# Tuning a minibinder against glycine betaine monooxygenase reductase

The surface this binder covers is mostly loops: a stretch near the target's N-terminus, several segments rich in aromatic residues and prolines, and the end of one helix. It belongs to the glycine betaine monooxygenase reductase subunit of Pseudomonas aeruginosa. All structures and binding effects described here are computed, not measured.

Target sequence: MSSNFLNPVTTQTWANGRHLVRCVKVIQETWDVRTFCFMADQPILFFFKPGQFVTLELEIDGEPVMRSYTISSSPSVPYSFSITIKRVPGGRVSNWLHDNLKEGQELPVHGPVGLFNAIDFPADKVLFLSGGVGITPVMSMARWFFDTNANVDMVFVHSARSPKDIIYHRELEHMASRIDNFSLHIICERHGLGEAWAGYRGYLNLRMLELIAPDFLEREIFCCGPTPYMSAVKHLLQGHGYDMSRYHEEAFGPTPPEVRADVRELAAEAAEAPEVPVADQHQVEFTATGKSIRVSPGETVHAAAAKLGLHIPKACGMGICGTCKVMKTAGEVEMEHNGGITDEDVAEGYILSCCSVPKGDVVIDY

Starting binder, 75 residues and largely helical: MLERERLSWEDQVLFAWLFRLYLRALRRRRGREEMREREEAVRRYFRRRPGRVSAEEFLRLLREYVERAERARRR

Computed backbone of the complex, before any changes:
């Protein structure tokens, strides 16, 4: 089976698109994290860049659902790929996958896609910063560099809640023991009973970073983790004169090509909203495109644009990354953001469309 | 110095994979025969797709990397 399936002559290459794959292995990484390994029944070479993601096409309780997960495996083993999934308390998809996705089961996947990768931003010295399951893209990058004996100096910093939550711990230690150009540093917020911890404790801060990577200003940085983690990292770096053009991050969660799917979901939800009297609705006008729509209370500017078929970029959806920034030329919005827009931008009239709700009629330059 | 980084991304992935296969083949009794079959398969694959590097240049580079790895192992 293996040799014939992996022969380059007989193997299809994976172009970005829809492919049927089979789960061939499930690995329990921690108490709440699993890795799912996939292969195709017919030979396929899964060409992806380390850091890219795939989107799973699922049916949960009779409903179609699509969710994106980072490919955590190395590209150097192209006959398979893996994703690593943490249970999210109260989450629908992550828990369903843990409970229901077993070895032998098939599912369609889409991809690979994603601009966050170590290949398009080459550097001799890198710093990997990750928190929680955000380790997955940087682990794919580290595995690639390790597997190919790349001439890249790697400092790998990972933050976990406790020692029992460290994903890939033995493999990371193995990598650190085998090559001189990989240093491993793990930070735990706390430790539990029976968990001795000799590494760093707390949250990544400047003192830790200076001890871990005194040359961090000279390194290309790849960062992925929960929103608070990434915000803290950016604040730390900006406060110390780091050249942010060398800083790369990935929002944890779904990203394109599901933008059209996200638009359809938002439009369907809005279309099923309770009837709202026209007097209580607000007009959102998009002047660059000449389109307008009336929206219900609580509906965002981004959702309004989506209903009109306008494509305002969105990555995080939580007001952190700034990707959905647009110019408001008239009207008022209520905007709750988490640092994705400066006071100066707001003073000039910019808003984050994904977290801005009209308070009356508004006009957007889009 | 030979530079695999000059290969396209897909060719770098293929290179990394075939490099491991070639090293494993060298450990077997029929390793030379297996390598010849794999090299012909590579030539057929390259004929079916556009590329900036010819199959022969790709294979030459691959053999050089394998030879380097074998010299290092015998030390």
């Amino acid at each position: 089976m293996s040799s014939n399936f992996l022969n380059p002559v007989t193997t299809q290459t994976w172009a970005n698109g829809r492919h049927l794959v089979r789960c061939v292995k499930v690995i329990q990484e921690t108490w709440d994290v699993r890795t799912f390994c996939f292969m195709a029944d017919q030979p396929i070479l899964f060409f992806f860049k380390p850091g890219q993601f795939v989107t799973l096409e699922l049916e949960i309780d009779g409903e179609p659902v699509m969710r994106s997960y980072t490919i955590s495996s190395s590209p150097s083993v192209p006959y398979s790929f893996s994703i690593t999934i943490k249970r999210v308390p109260g989450g629908r998809v992550s828990n369903w996958l843990h409970d229901n996705l077993k070895e032998g089961q098939e599912l369609p996947v889409h991809g690979p896609v994603g601009l966050f990768n170590a290949i398009d931003f080459p550097a001799d010295k890198v710093l990997f910063l990750s928190g929680g399951v955000g380790i997955t893209p940087v682990m794919s990058m580290a595995r690639w560099f390790f597997d190919t004996n790349a001439n890249v100096d790697m400092v790998f910093v990972h933050s976990a809640r406790s020692p029992k939550d460290i994903i890939y711990h033995r493999e990371l230690e193995h990598m650190a023991s085998r090559i001189d150009n990989f240093s491993l540093h793990i930070i735990c917020e706390r430790h539990g009973l029976g968990e001795a911890w000799a590494g760093y404790r707390g949250y990544l801060n400047l003192r830790m970073l200076e001890l871990i990577a005194p040359d961090f200003l000279e390194r290309e940085i790849f960062c992925c983790g929960p929103t608070p983690y990434m915000s803290a990292v950016k604040h730390l770096l900006q406060g110390h004169g780091y050249d942010m053009s060398r800083y790369h991050e990935e929002a944890f969660g779904p990203t394109p090509p599901e933008v059209r799917a996200d638009v359809r979901e938002l439009a369907a939800e809005a279309a099923e909203a309770p009837e709202v009297p026209v007097a209580d609705q607000h007009q959102v006008e998009f002047t660059a495109t000449g389109k307008s729509i009336r929206v219900s209370p609580g509906e965002t500017v981004h959702a309004a644009a989506a209903k009109l078929g306008l494509h305002i970029p969105k990555a995080c959806g939580m007001g952190i990354c700034g990707t959905c920034k647009v110019m408001k030329t008239a009207g008022e919005v209520e905007m709750e953001h988490n640092g994705g827009i400066t006071d100066e931008d707001v003073a000039e009239g910019y808003i984050l469309s994904c977290c801005s709700v009209p308070k009356g009629d508004v006009v957007i330059d889009y | 110095m030979l530079e695999r980084e000059r290969l396209s991304w897909e060719d770098q992935v293929l290179f990394a994979w075939l490099f491991r296969l070639y090293l494993r083949a060298l450990r077997r009794r029929r390793g030379r025969e297996e390598m010849r079959e794999r090299e012909e398969a590579v030539r057929r694959y390259f004929r079916r797709r556009p590329g900036r590097v010819s199959a022969e240049e790709f294979l030459r580079l691959l053999r050089e990397y394998v030879e380097r790895a074998e010299r290092a192992r015998r030390r």

Each variant is built from, and compared with, the best design so far, called the working design. Mutations always refer to the binder.

## E10P+V13R+W17Y+R48E

In the binder's first helix, Glu10 touches target Phe47, Val13 meets Phe47, Pro75 and Pro78, and Trp17 lies against Leu6, Pro8, Leu45, Pro78 and Tyr79. Arg48, in the second helix, has no stable contact. Does mutating all four damage the interface?

Result: No, predicted binding improves, and this becomes the working design.

The binder shifts. Tyr17 nestles against target Phe5, Leu45, Phe47, Pro78 and Tyr79, hydrogen bonding to Tyr79 and the Leu6 backbone. Arg13 keeps target Phe47, Pro10 loses it, and Glu48 grazes target Val9. Tyrosine's ring and hydroxyl plausibly suit a greasy patch with polar edges, though no single mutation can take the credit.

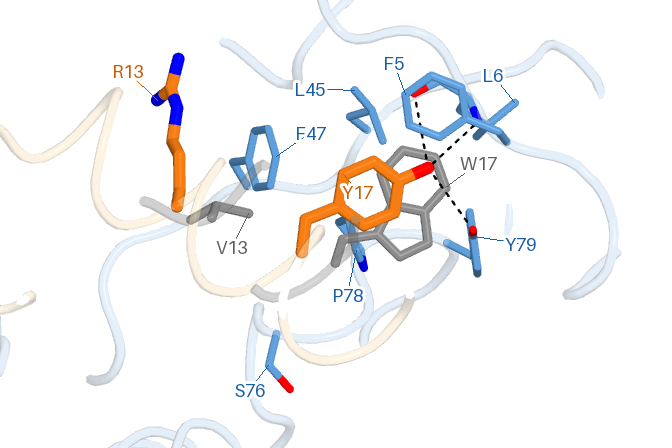
W17Y and V13R, with old side chains gray and new ones orange, near target residues in blue, including Phe5, Phe47 and Tyr79. Throughout, dashed lines are the polar contacts of just the one model drawn; a bond that most other predictions lack is treated as absent in the text.

## R13P

Binder Arg13 rests on target Phe47. Does a proline here retain, exceed or fall short of the working design's binding?

Result: It falls far short in the prediction, so Arg13 stays.

Pro13 touches target Phe47 and Trp144, but the binder moves, and its Tyr17 loses target Phe47 and the bond to Leu6. Proline lacks a backbone NH and probably distorts the helix.

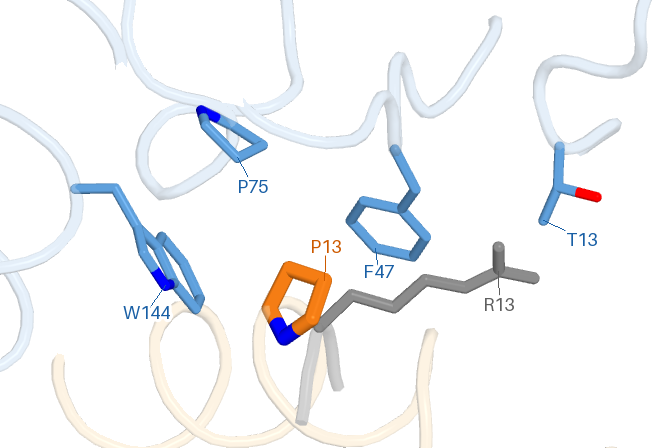
R13P with target Phe47, Pro75 and Trp144.

## R13E+A16Y+Y17V+Y65F

This variant replaces binder Arg13, on target Phe47, and the hydrogen-bonded Tyr17. It also changes Ala16, which sits against target Ser76, Trp144 and Thr148, and third-helix Tyr65, which brushes Thr148 and Asn149. Is it at least as good as the working design?

Result: No, predicted binding is far weaker, and the variant is dropped.

No reliable bound arrangement emerges. Losing the ring at 17, crowding position 16 and reversing the charge at 13 are all plausible causes.

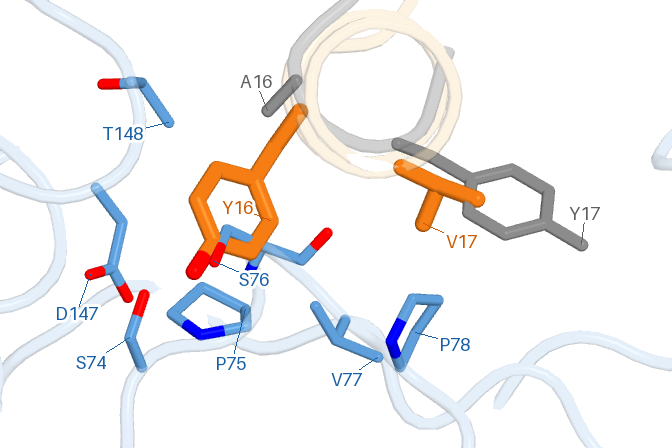
Y17V and A16Y laid onto the earlier design's pose, near target Ser76, Pro78 and Thr148.

## R44E

Arg44, in the binder's second helix, only skims target Asn7 and Val9. Does glutamate make it bind more tightly?

Result: No, computed binding is essentially unchanged, and Arg44 is kept.

Glu44 leans on target Val9, while binder Arg20 loses a hydrogen bond to target Ser76. Charge seems to matter little at this peripheral position.

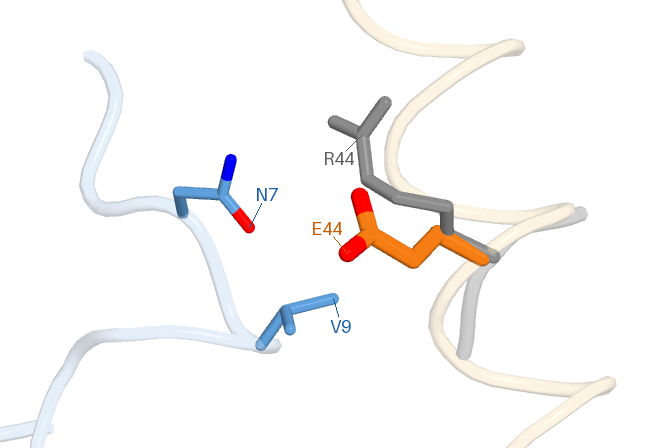
R44E beside target Asn7 and Val9.

## E5K+Q12E+R13E+R24Q

Glu5, in the binder's opening loop, lightly touches target Ala150, Asn151 and Val152. In the first helix, Gln12 grazes target Ile119 and Trp144, Arg13 contacts Phe47, and Arg24 has no steady partner. Do these mutations harm the interface?

Result: Yes, binding is predicted to suffer badly, and none is kept.

The binder cannot be placed with confidence, so contacts offer no explanation. R13E is a suspect, having appeared in another poor variant, but it has not been tested alone.

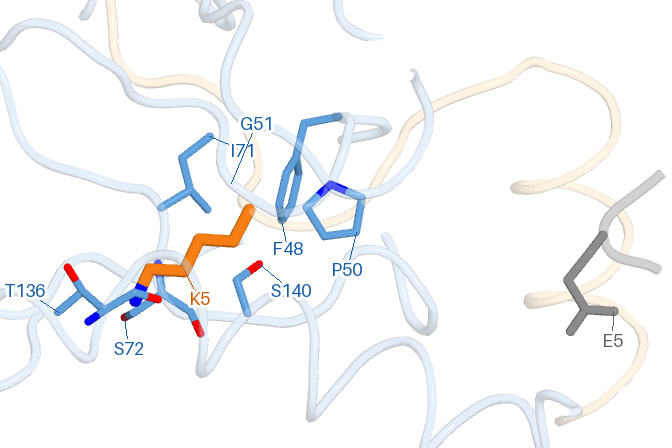
E5K laid onto the earlier design's pose, with target Phe48, Pro50 and Ser140.

## A16M+L21I+R38K+A69R

Binder Ala16 faces target Ser76, Trp144 and Thr148. Binder Leu21 and Arg38 both touch target Phe5, while Ala69, in the third helix, just reaches target Asn149. Does this variant match, beat or trail the working design?

Result: It trails far behind in predicted binding and is set aside.

The modelled complex is too uncertain to read. Like the earlier tyrosine, methionine may be too large for position 16, although both came with other mutations.

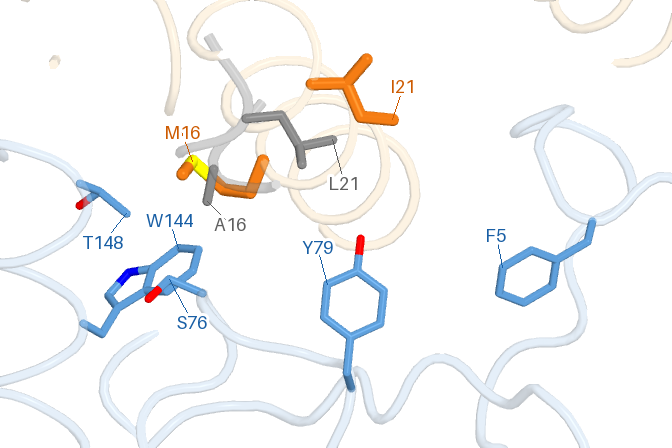
A16M and L21I with target Phe5, Ser76 and Trp144.

## R38Y

Arg38 reaches from the binder's second helix to target Phe5. Does a tyrosine here clear the bar set by the working design?

Result: Yes, it is predicted to surpass it, and R38Y is carried forward.

Tyr38 also contacts Phe5, and an aromatic ring may be the better partner for that phenylalanine. Distant contacts change too: binder Met1 and Leu2 pick up target Asn149 and Thr148, respectively, as binder Phe19 lets go of both.

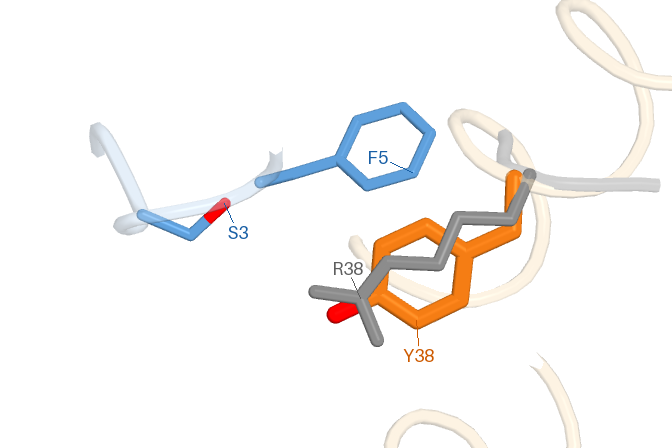
R38Y beside target Ser3 and Phe5.

## F19K

Phe19, in the binder's first helix, now only brushes target Asp147. Does lysine tighten binding?

Result: No, modelled binding stays about the same, and the working design is unchanged.

Lys19 lies against target Thr148 and hydrogen bonds to its backbone. Other changes may cancel that gain: binder Leu2 loses Thr148, Arg20 loses its packing on target Ser76, and binder Glu5 approaches the similarly negative target Asp124.

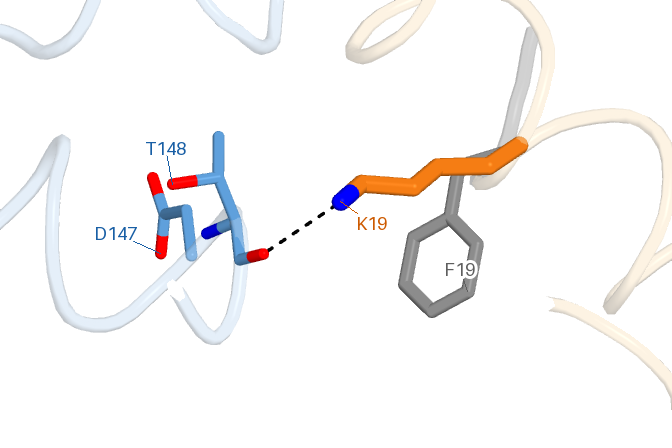
F19K beside target Asp147 and Thr148.

## E3D+F19K

The same replacement of Phe19, near target Asp147, is paired with a shortening of Glu3, a binder loop residue with no lasting contact. Does the pair damage the interface?

Result: No, binding is expected to benefit, and both mutations join the working design.

Lys19 now hydrogen bonds to the backbone of target Asp147, near a helix end where exposed carbonyls tend to welcome a positive group. Since F19K alone is neutral, E3D appears to contribute, at least alongside it. Asp3 has no steady target contact, so how it helps is unclear.

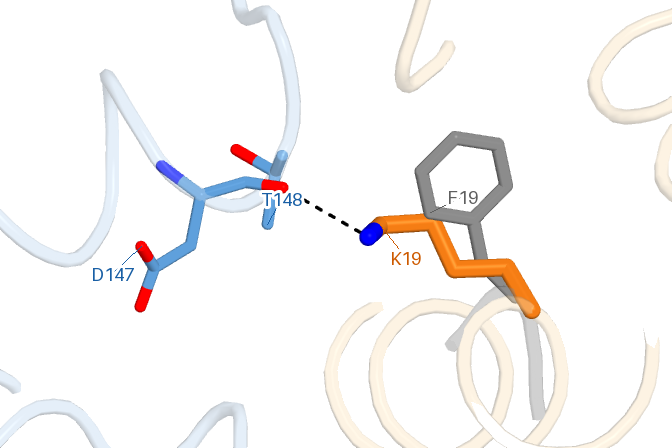
F19K with target Asp147 and Thr148.

## R28W

Arg28 sits in the loop after the binder's first helix, without a regular target partner. Does tryptophan retain, exceed or fall short of current binding?

Result: Predicted binding falls short, so Arg28 remains.

Trp28 finds no partner either, and binder Arg20 gains a hydrogen bond to target Ser76. The contacts do not explain the decline.

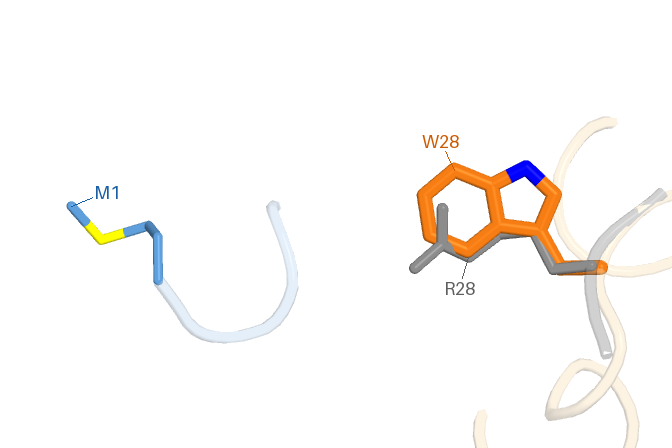
R28W with target Met1.

## R13V+Y17W

These mutations restore two starting residues. Binder Arg13 touches target Phe47, while Tyr17 sits among target Phe5, Leu6, Leu45, Phe47, Pro78 and Tyr79. Does the reversion measure up to the working design?

Result: No, computed binding is weaker, and Arg13 and Tyr17 stay.

The binder shifts. Val13 regains target Pro75 and Pro78, but Trp17 touches only Val77, Pro78 and Tyr79, without tyrosine's hydrogen bonds. Binder Leu14 also loses target Pro8. This supports Arg13 and Tyr17 as a pair, perhaps because tyrosine ties the binder to the target's N-terminal stretch.

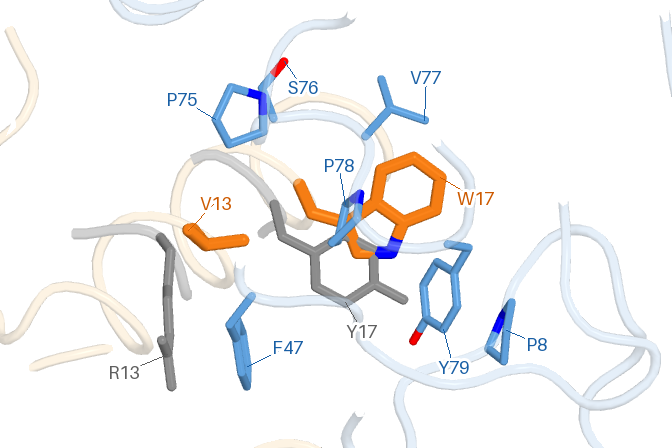
Y17W and R13V with target Phe47, Pro78 and Tyr79.

## R4Y+K19I+E37R+Y65R

Binder Arg4 forms a salt bridge with target Asp124 and hydrogen bonds to the Ala123 and Asn151 backbones. Lys19 bonds to target Asp147, Glu37 touches target Phe5, and Tyr65 skims the region around target Thr148. Does replacing all four give tighter binding?

Result: No, predicted binding is much weaker, and the variant is discarded.

Tyr4 merely rests on target Thr148, Ile19 and Arg37 make no steady contact, and binder Leu2 loses its packing on target Trp144 and its backbone bond to Thr148. Arg65 gains a bond to that backbone, apparently too little to replace the lost polar anchors.

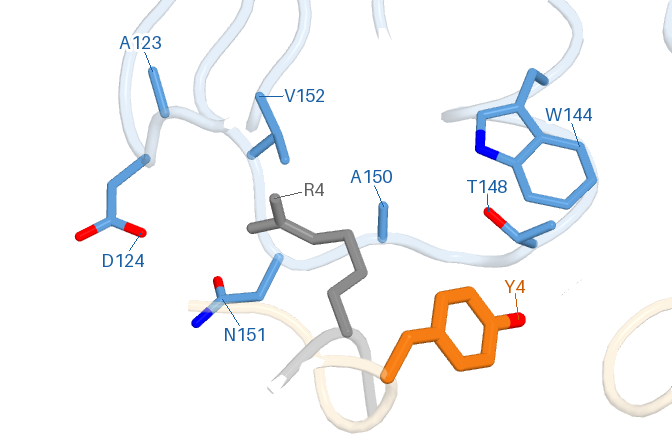
R4Y with target Ala123, Asp124, Thr148 and Asn151.

## L21R+Y45I

Leu21, in the binder's first helix, contacts target Phe5, and Tyr45, in the second, covers target Pro8. Does changing them hurt the interface?

Result: Yes, binding is predicted to suffer greatly, and neither mutation is adopted.

There is no dependable bound structure to inspect. A charge at 21 may disrupt the packing around Phe5, or Pro8 may need its aromatic partner.

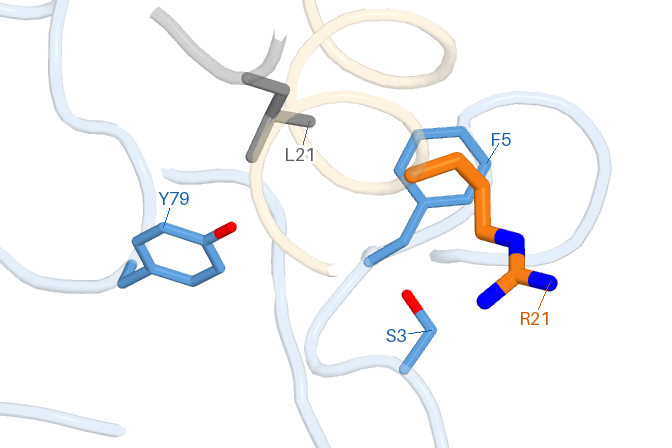
L21R laid onto the earlier design's pose, near target Ser3, Phe5 and Tyr79.

## The resulting design

The best design overall carries E3D+E10P+V13R+W17Y+F19K+R38Y+R48E. Its predicted binding is far better than the starting binder's, and its interface is modelled with confidence.

Final sequence: MLDRERLSWPDQRLFAYLKRLYLRALRRRRGREEMREYEEAVRRYFRERPGRVSAEEFLRLLREYVERAERARRR

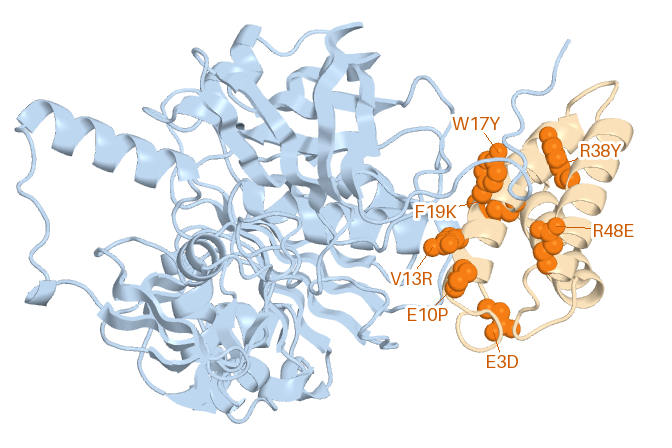
The whole final complex, with the target pale blue, the binder pale orange and side chains that differ from the start as orange spheres.

## What this target wants

The predictions favor a helix with tyrosine at 17, hydrogen bonded to target Leu6 and Tyr79, together with arginine at 13 against target Phe47. Around target Phe5, they prefer tyrosine to arginine at binder position 38, alongside a nonpolar Leu21. The best model also has binder Leu14 and Tyr45 covering target Pro8, and binder Trp9 and a small Ala16 against target Trp144.

The favored polar anchors are positive side chains: binder Arg4 at target Asp124, and Lys19, accompanied by Asp3, at the target's Asp147 backbone. Binder position 44 tolerates either charge.

The predictions argue directly against proline at 13 and tryptophan at 28. With less certainty, because the mutations came in groups, they also discourage glutamate at 13, bulk at 16, charge at 21, and giving up Arg4, Tyr17 or Tyr45.